A Nanobody Against a Bifidobacterium Antitoxin

The starting design is a nanobody (VHH) of 117 residues, set against a mostly helical surface on the antitoxin component of a Bifidobacterium toxin-antitoxin system. All structures here are computed rather than measured, as is every verdict on whether binding rises, falls or holds.

Target sequence: MQRRYADQRFRDDTNLIRLAEHLARASRDANAVASAQELEADYMRFNSVAMDMVQAQEAVRKLSDGFLEEVPQLPWHELRGLRNAIVHEYDEIDPDALYVTATVDVPRLLAQLQPYLDAIED

Starting nanobody: QVQLVESGGGLVQPGGSLRLSCAASRSISSFSAVGWYRQAPGKERESVASHLTETRINYADSVKGRFTISRDNAKNTVYLQMNSLKPEDTAVYYCTTRAPFGPRFSWGQGTQVTVSS

Co-folded model of the target and the binder:
Amino acid sequence: MQRRYADQRFRDDTNLIRLAEHLARASRDANAVASAQELEADYMRFNSVAMDMVQAQEAVRKLSDGFLEEVPQLPWHELRGLRNAIVHEYDEIDPDALYVTATVDVPRLLAQLQPYLDAIED
Amino acid sequence: QVQLVESGGGLVQPGGSLRLSCAASRSISSFSAVGWYRQAPGKERESVASHLTETRINYADSVKGRFTISRDNAKNTVYLQMNSLKPEDTAVYYCTTRAPFGPRFSWGQGTQVTVSS
């Protein structure tokens, strides 16, 4: 197992926390409505969930290769392209894709991340 | 990629029933969404039913109480039970699925449902 240097570990822990915070907020906000149509109609909520996905992708981009190698079972390839998971061909946000990602995919990912979040020391 | 093949369409009289099936080429147990859309001649494609989680099953208002979506993960099959069919239900019905964090939905080729006397 390759060990990360202390400086790199701190940055990875910071970005992992940011990732989880954005995902949890997106999931909570999307789950407050019953459908993709209701999410799209609530424009402020819709934009907030979408922005949280963009910020989540930025946090993933900043995670080191060393960290990704320690957690190879997570879908890092898809997460580095998370914006692509929520847009149409012309870079418009797809409400159906956003709603499914936030309400189904994100909670499953958060459950997988939890042991690593719990391991972060204060 | 997943391939989806719909079956069970046909001609039926008003008030009749049909059960549509959608066979997937891969396991559907890990998919984040399954659903049915339909498109009538001259109209836009519309969502009919979606199954996201056990507590998030949605139906179009026009089919509530008459249609039931279900899935059988052991058979890699999604179903649409259609009861009390009306001429307005005449359309091509499409099965859809989405993998976790996938960039797009996968679609079948569709099956024709025609409701007429």

Numbering is sequential along each chain and follows no antibody scheme. From CDR3, the nanobody's F101 lies among the target's L79, L82, T101, D105, V106 and L109, while R98 forms a salt bridge with target D105 and F105 rests on target D96 and A97. In CDR1 and CDR2, S32, A33 and L52 cover the target's Y99, V100 and V104, with R56 and N58 adding hydrogen bonds. Framework Y37 hydrogen-bonds to target D96. Each mutant is built on and compared with the template, the best design so far.

The first mutant, P100R, replaces a CDR3 proline that only grazes target D105. The mutation is predicted to compromise affinity severely. No credible complex emerges, so the arginine's contacts are unknown. Proline restricts the backbone, and its value may lie in shaping the loop just ahead of F101.

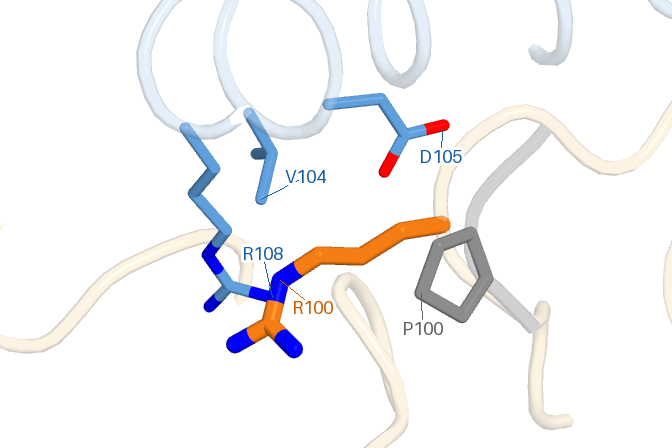
P100R overlaid on the template's pose near target V104, D105 and R108, with the old side chain gray, the new one orange and target residues blue. Here and below, any dashes link polar atoms that lie close in one sampled model; a bond that most other predictions lack is treated as absent in the text.

In L52P+R98Y+P103D, the outgoing L52 packs against target Y99, V100 and V104, and P103 brushes target N84, A85 and V87. R98, besides its salt bridge, touches target A97 and hydrogen-bonds to T101 and the A85 backbone. This variant is modelled as a far worse binder than the template. It has no reliable placement. Lost hydrophobic cover, lost charge pairing or an added carboxylate near an acidic surface could each contribute.

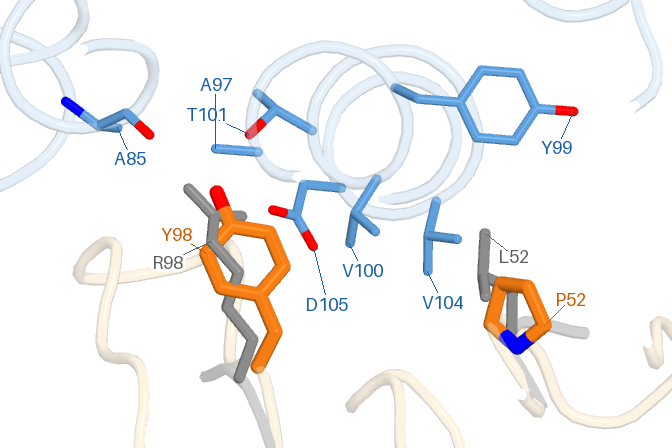
R98Y and L52P overlaid on the template's pose, with target A85, A97, Y99, V100, T101, V104 and D105.

F101H changes the CDR3 ring that sits among the target's leucines and V106, at a position whose backbone hydrogen-bonds to target D105. Predicted binding deteriorates sharply. The complex can no longer be modelled with confidence. Histidine is aromatic but smaller and more polar, and its nitrogens probably find few partners in this largely hydrophobic pocket.

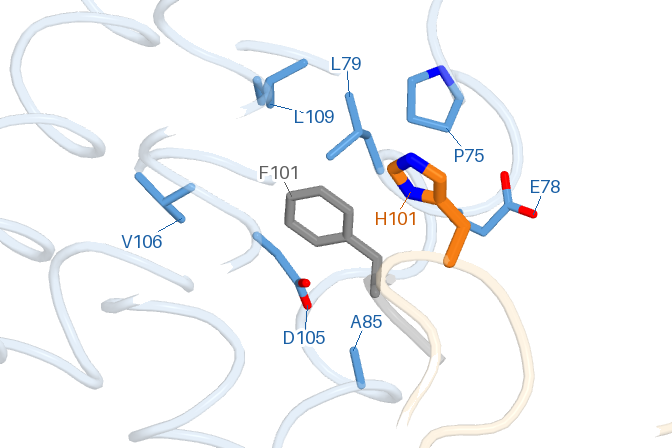
F101H overlaid on the template's pose, amid target P75, E78, L79, A85, D105, V106 and L109.

F31I+T53M+R56N alters CDR1 and CDR2. F31 and T53 barely reach target R108 and V104, respectively, whereas R56 hydrogen-bonds to target N31 and Y99 and packs against the latter. The combination is expected to weaken affinity greatly. I31 gains a backbone hydrogen bond to target R108, M53 packs on target V104, and R98 reaches target V100. However, N56 holds no lasting contact, Y37 and N58 lose their hydrogen bonds, and F105 leaves target A97. The losses apparently outweigh the gains, though no single replacement can be blamed.

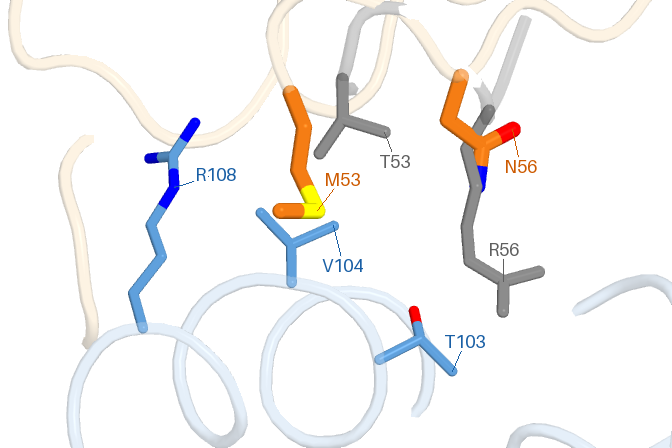
R56N and T53M near target T103, V104 and R108, with the template overlaid on the mutant's pose.

N58S shortens a CDR2 side chain that hydrogen-bonds to the backbone of target A34. The variant is computed to be about as good a binder as the template, and it is not carried forward. Serine makes no steady contact, which suggests that this outlying bond is worth little, as is common where water competes for the same groups.

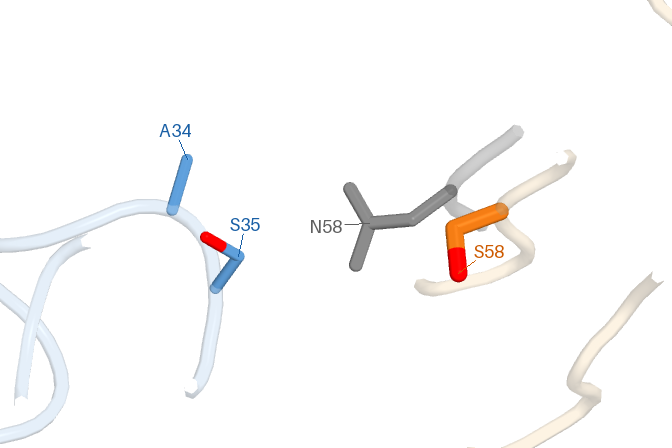
N58S beside target A34 and S35.

F101T returns to the phenylalanine lodged against target L79, L82, V106 and L109. Modelled binding falls steeply. No trustworthy pose is found. A short, branched side chain bearing a hydroxyl would leave much of the pocket empty and, like histidine, bring polarity to a nonpolar site.

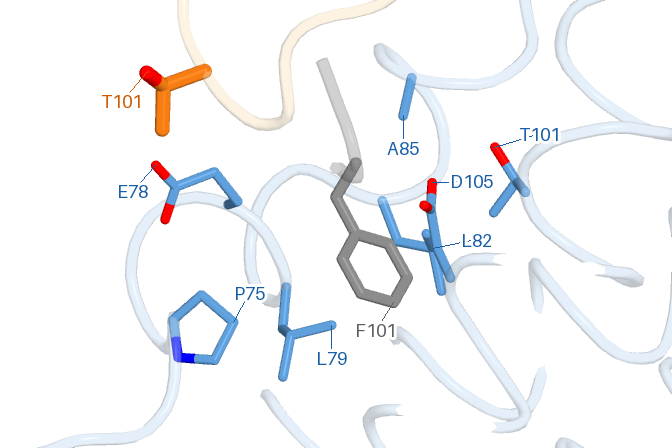
F101T overlaid on the template's pose, with target P75, E78, L79, L82, A85, T101 and D105.

R56T+R98L+F101Y replaces the arginine bonded to target N31 and Y99, the arginine paired with target D105, and the pocket phenylalanine. Together the replacements are predicted to compromise affinity heavily. The mutant finds no convincing position on the target. Tyrosine's hydroxyl may be hard to bury, but with both arginines also gone, its own effect is unknown.

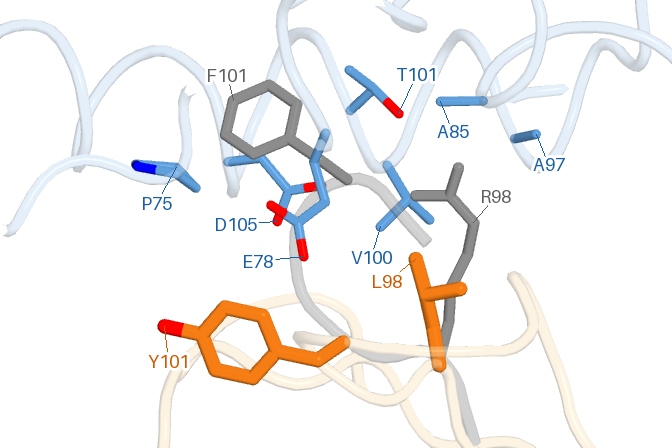
F101Y and R98L overlaid on the template's pose, with target P75, E78, A85, A97, V100, T101 and D105.

P100N puts a small polar residue in place of the proline that skims target D105. The variant is predicted to be a worse binder than the template. N100 packs on target D105 and the nanobody shifts. R98 meets target V100, and P103 and R104 hydrogen-bond to the backbones of target D94 and E92, but S32 and L52 slip off target V104, and L52 also leaves Y99. With arginine and asparagine both faring poorly, the proline's likely contribution is loop geometry.

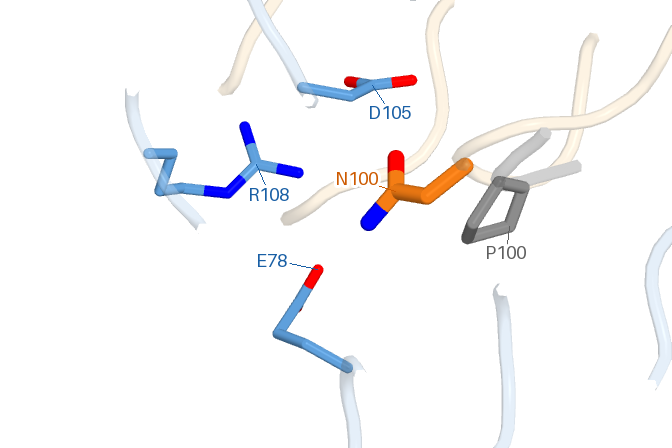
P100N near target E78, D105 and R108, with the template overlaid on the mutant's pose.

L52F enlarges the CDR2 leucine that covers target Y99, V100 and V104. Computed binding deteriorates. Phenylalanine keeps contact with both valines but loses the tyrosine. A broad, rigid ring may fit this helical surface less closely than leucine does, even though both are hydrophobic.

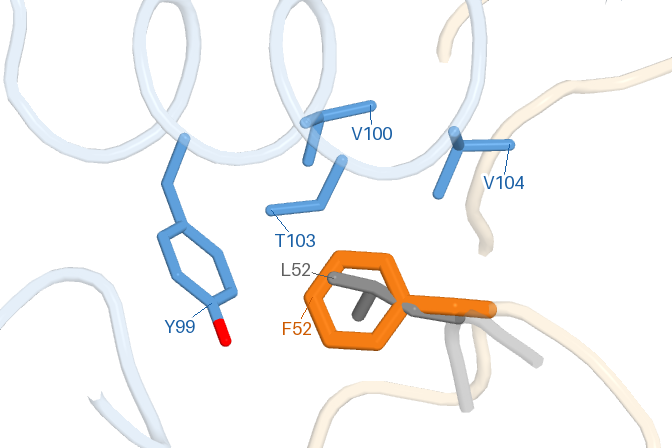
L52F against target Y99, V100, T103 and V104.

P103V replaces the other CDR3 proline, which lightly touches target N84, A85 and V87. The mutation is predicted to leave affinity about the same, and the template stays. Valine still brushes target N84 and A85. In this pose, the position seems to need neither proline's ring nor close packing.

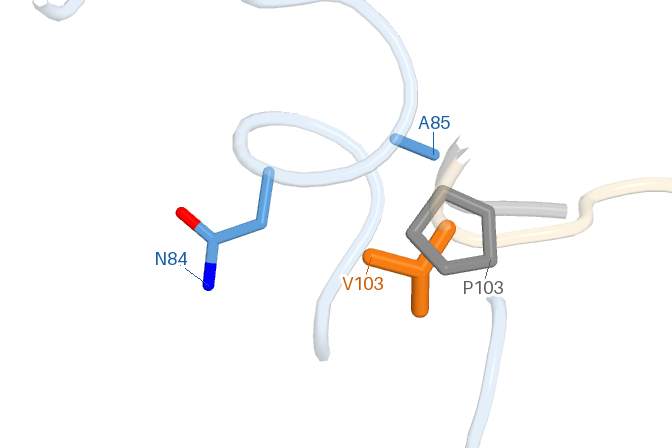
P103V beside target N84 and A85.

A33M+R56N+F101V enlarges the CDR1 alanine resting on target V100, removes the arginine bonded to target N31 and Y99, and shrinks the pocket phenylalanine. This variant is expected to bind far worse than the template. Its placement is too uncertain for contacts to be read. Valine probably underfills the pocket despite being nonpolar, although crowding by methionine or loss of the arginine may share the blame.

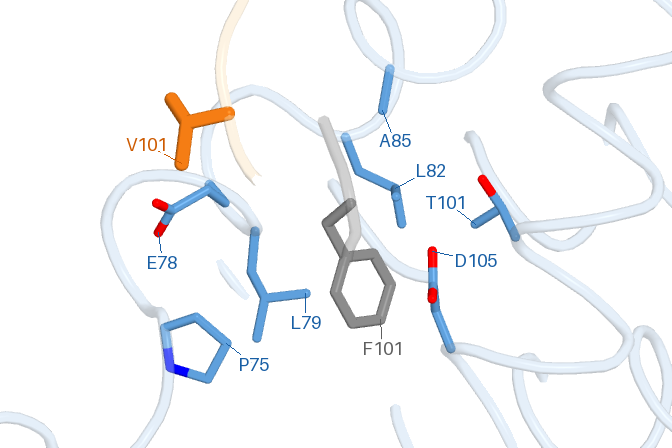
F101V overlaid on the template's pose, with target P75, E78, L79, L82, A85, T101 and D105.

F105L changes the CDR3 phenylalanine lying on target D96 and A97. Predicted binding improves, and this mutant becomes the template. Leucine makes no steady target contact and Y37 loses its bond to target D96, while F101 gains packing on target E78. The contacts do not fully explain the gain. Removing a bulky ring from beside an aspartate may let the loop seat F101 more fully.

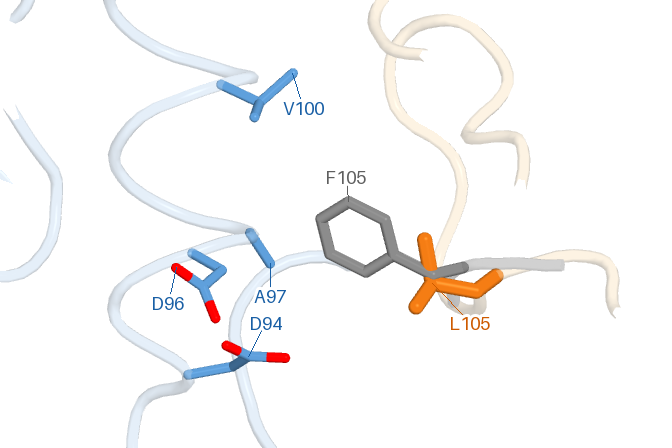
F105L near target D94, D96, A97 and V100.

R98K+F101N+P103L is built on this new template, where R98 packs on target A97 and V100, F101 fills the pocket out to target E78, and P103 grazes target N84 and A85. The replacements are computed to reduce affinity drastically. No dependable complex results. A polar asparagine in the pocket is the likeliest cause, given the histidine and threonine mutants, but it is not tested alone.

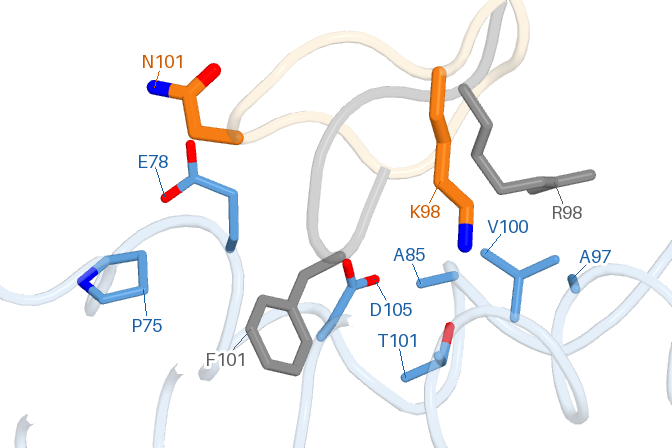
F101N and R98K overlaid on the template's pose, with target P75, E78, A85, A97, V100, T101 and D105.

E54D+R98Q+G102A changes a CDR2 glutamate with no steady target contact, the arginine lying on target A97 and V100, and a CDR3 glycine that just reaches target A85. The variant is modelled as a better binder and becomes the template. Q98 retains the arginine's packing and hydrogen-bonds to target T101 and the A97 backbone. A102 lightly touches those same residues, and D54 stays unengaged.

The pose also shifts. F101 reaches target M53, P103 packs on target A85, and Y37 regains its bond to target D96, while L52 and R56 give up packing on target Y99 and R56 loses its bond to target N31. A neutral amide may suit the enclosed site better than arginine, and alanine may stiffen the loop, but the credit belongs to the set as a whole.

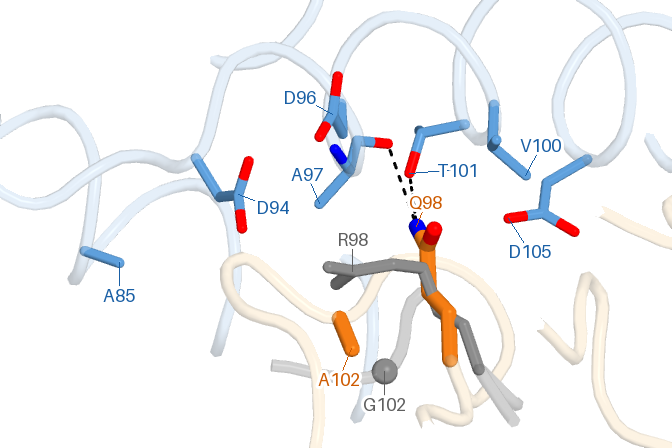
R98Q and G102A with target A85, D94, D96, A97, V100, T101 and D105.

In S32K+A33R+R56Y, the outgoing S32 hydrogen-bonds to target D105, A33 packs on target V100, and R56 now only skims target Y99 and T103. Predicted binding deteriorates greatly. K32 loses the hydrogen bond and lies near the like charge of target R108, R33 still touches the valine, and Y56 makes no lasting contact. Y37 releases target D96, which instead meets R45 and L105, and the L105 backbone bonds to target D94. Repulsion and added bulk in CDR1 plausibly outweigh these new contacts.

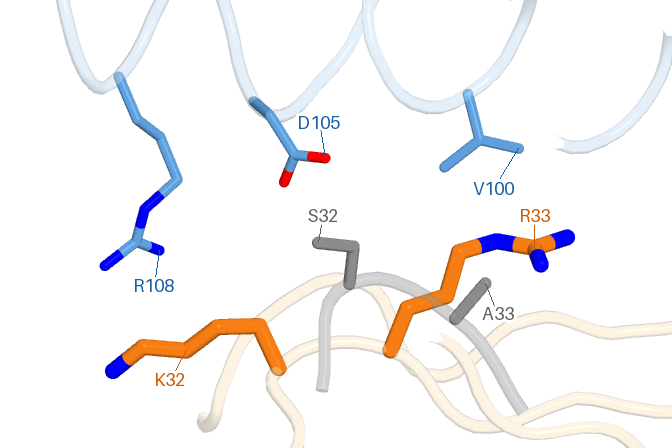
S32K and A33R near target V100, D105 and R108.

A99P replaces a CDR3 alanine in glancing contact with target D105. The mutation is expected to preserve affinity, and the template is unchanged. Proline makes the same faint contact, so the loop apparently accepts the added restraint without profiting from it.

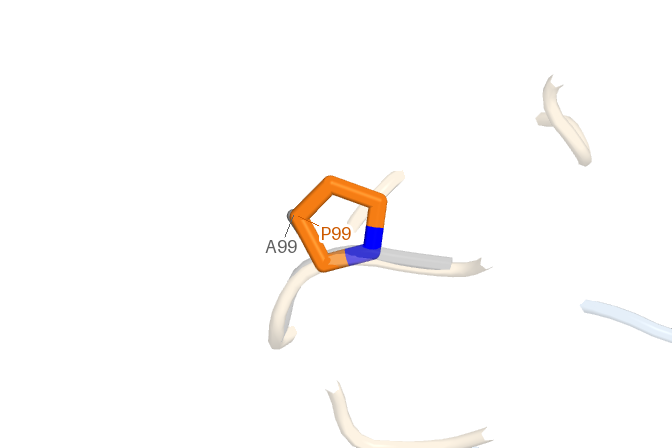
A99P, with no target residue close enough to be drawn.

The best design overall carries E54D+R98Q+G102A+F105L. Its interface is modelled with confidence, and it is predicted to bind far better than the starting nanobody.

Final nanobody: QVQLVESGGGLVQPGGSLRLSCAASRSISSFSAVGWYRQAPGKERESVASHLTDTRINYADSVKGRFTISRDNAKNTVYLQMNSLKPEDTAVYYCTTQAPFAPRLSWGQGTQVTVSS

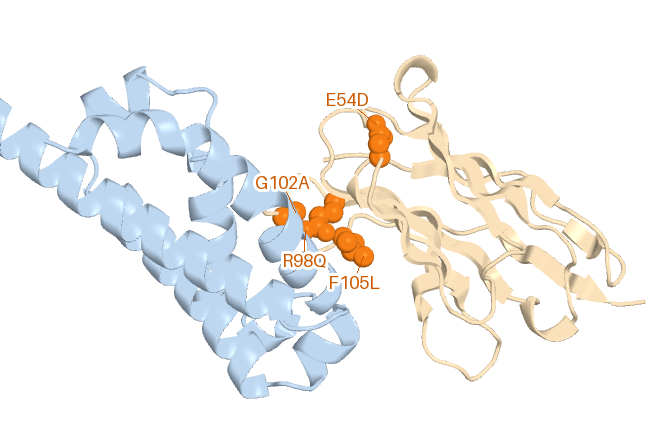
The whole final complex, with the target pale blue, the nanobody pale orange and the side chains that differ from the start as orange spheres.

The predictions favor, above all, a large nonpolar ring at nanobody position 101. Phenylalanine there packs against target M53, P75, E78, L79, L82, T101, D105, V106 and L109, and its backbone bonds to D105. Around it they favor proline at 100 and leucine over phenylalanine at 105. Glutamine at 98, bonded to target A97 and T101, and alanine at 102 are supported as part of a set that includes D54.

Beside this anchor, the preferred design keeps small residues at 32 and 33, with serine bonding to target D105 and alanine resting on target V100, and a leucine at 52 covering target V100 and V104. Polar contacts complete the interface, joining nanobody Y37 to target D96, R104 to target E89, and the P103 backbone to that of target D94. Positions 58, 99 and 103 tolerate the single replacements tried. The predictions argue against smaller or polar side chains at 101, loss of the proline at 100, a ring at 52 and, less certainly, long positive side chains in CDR1 near target R108.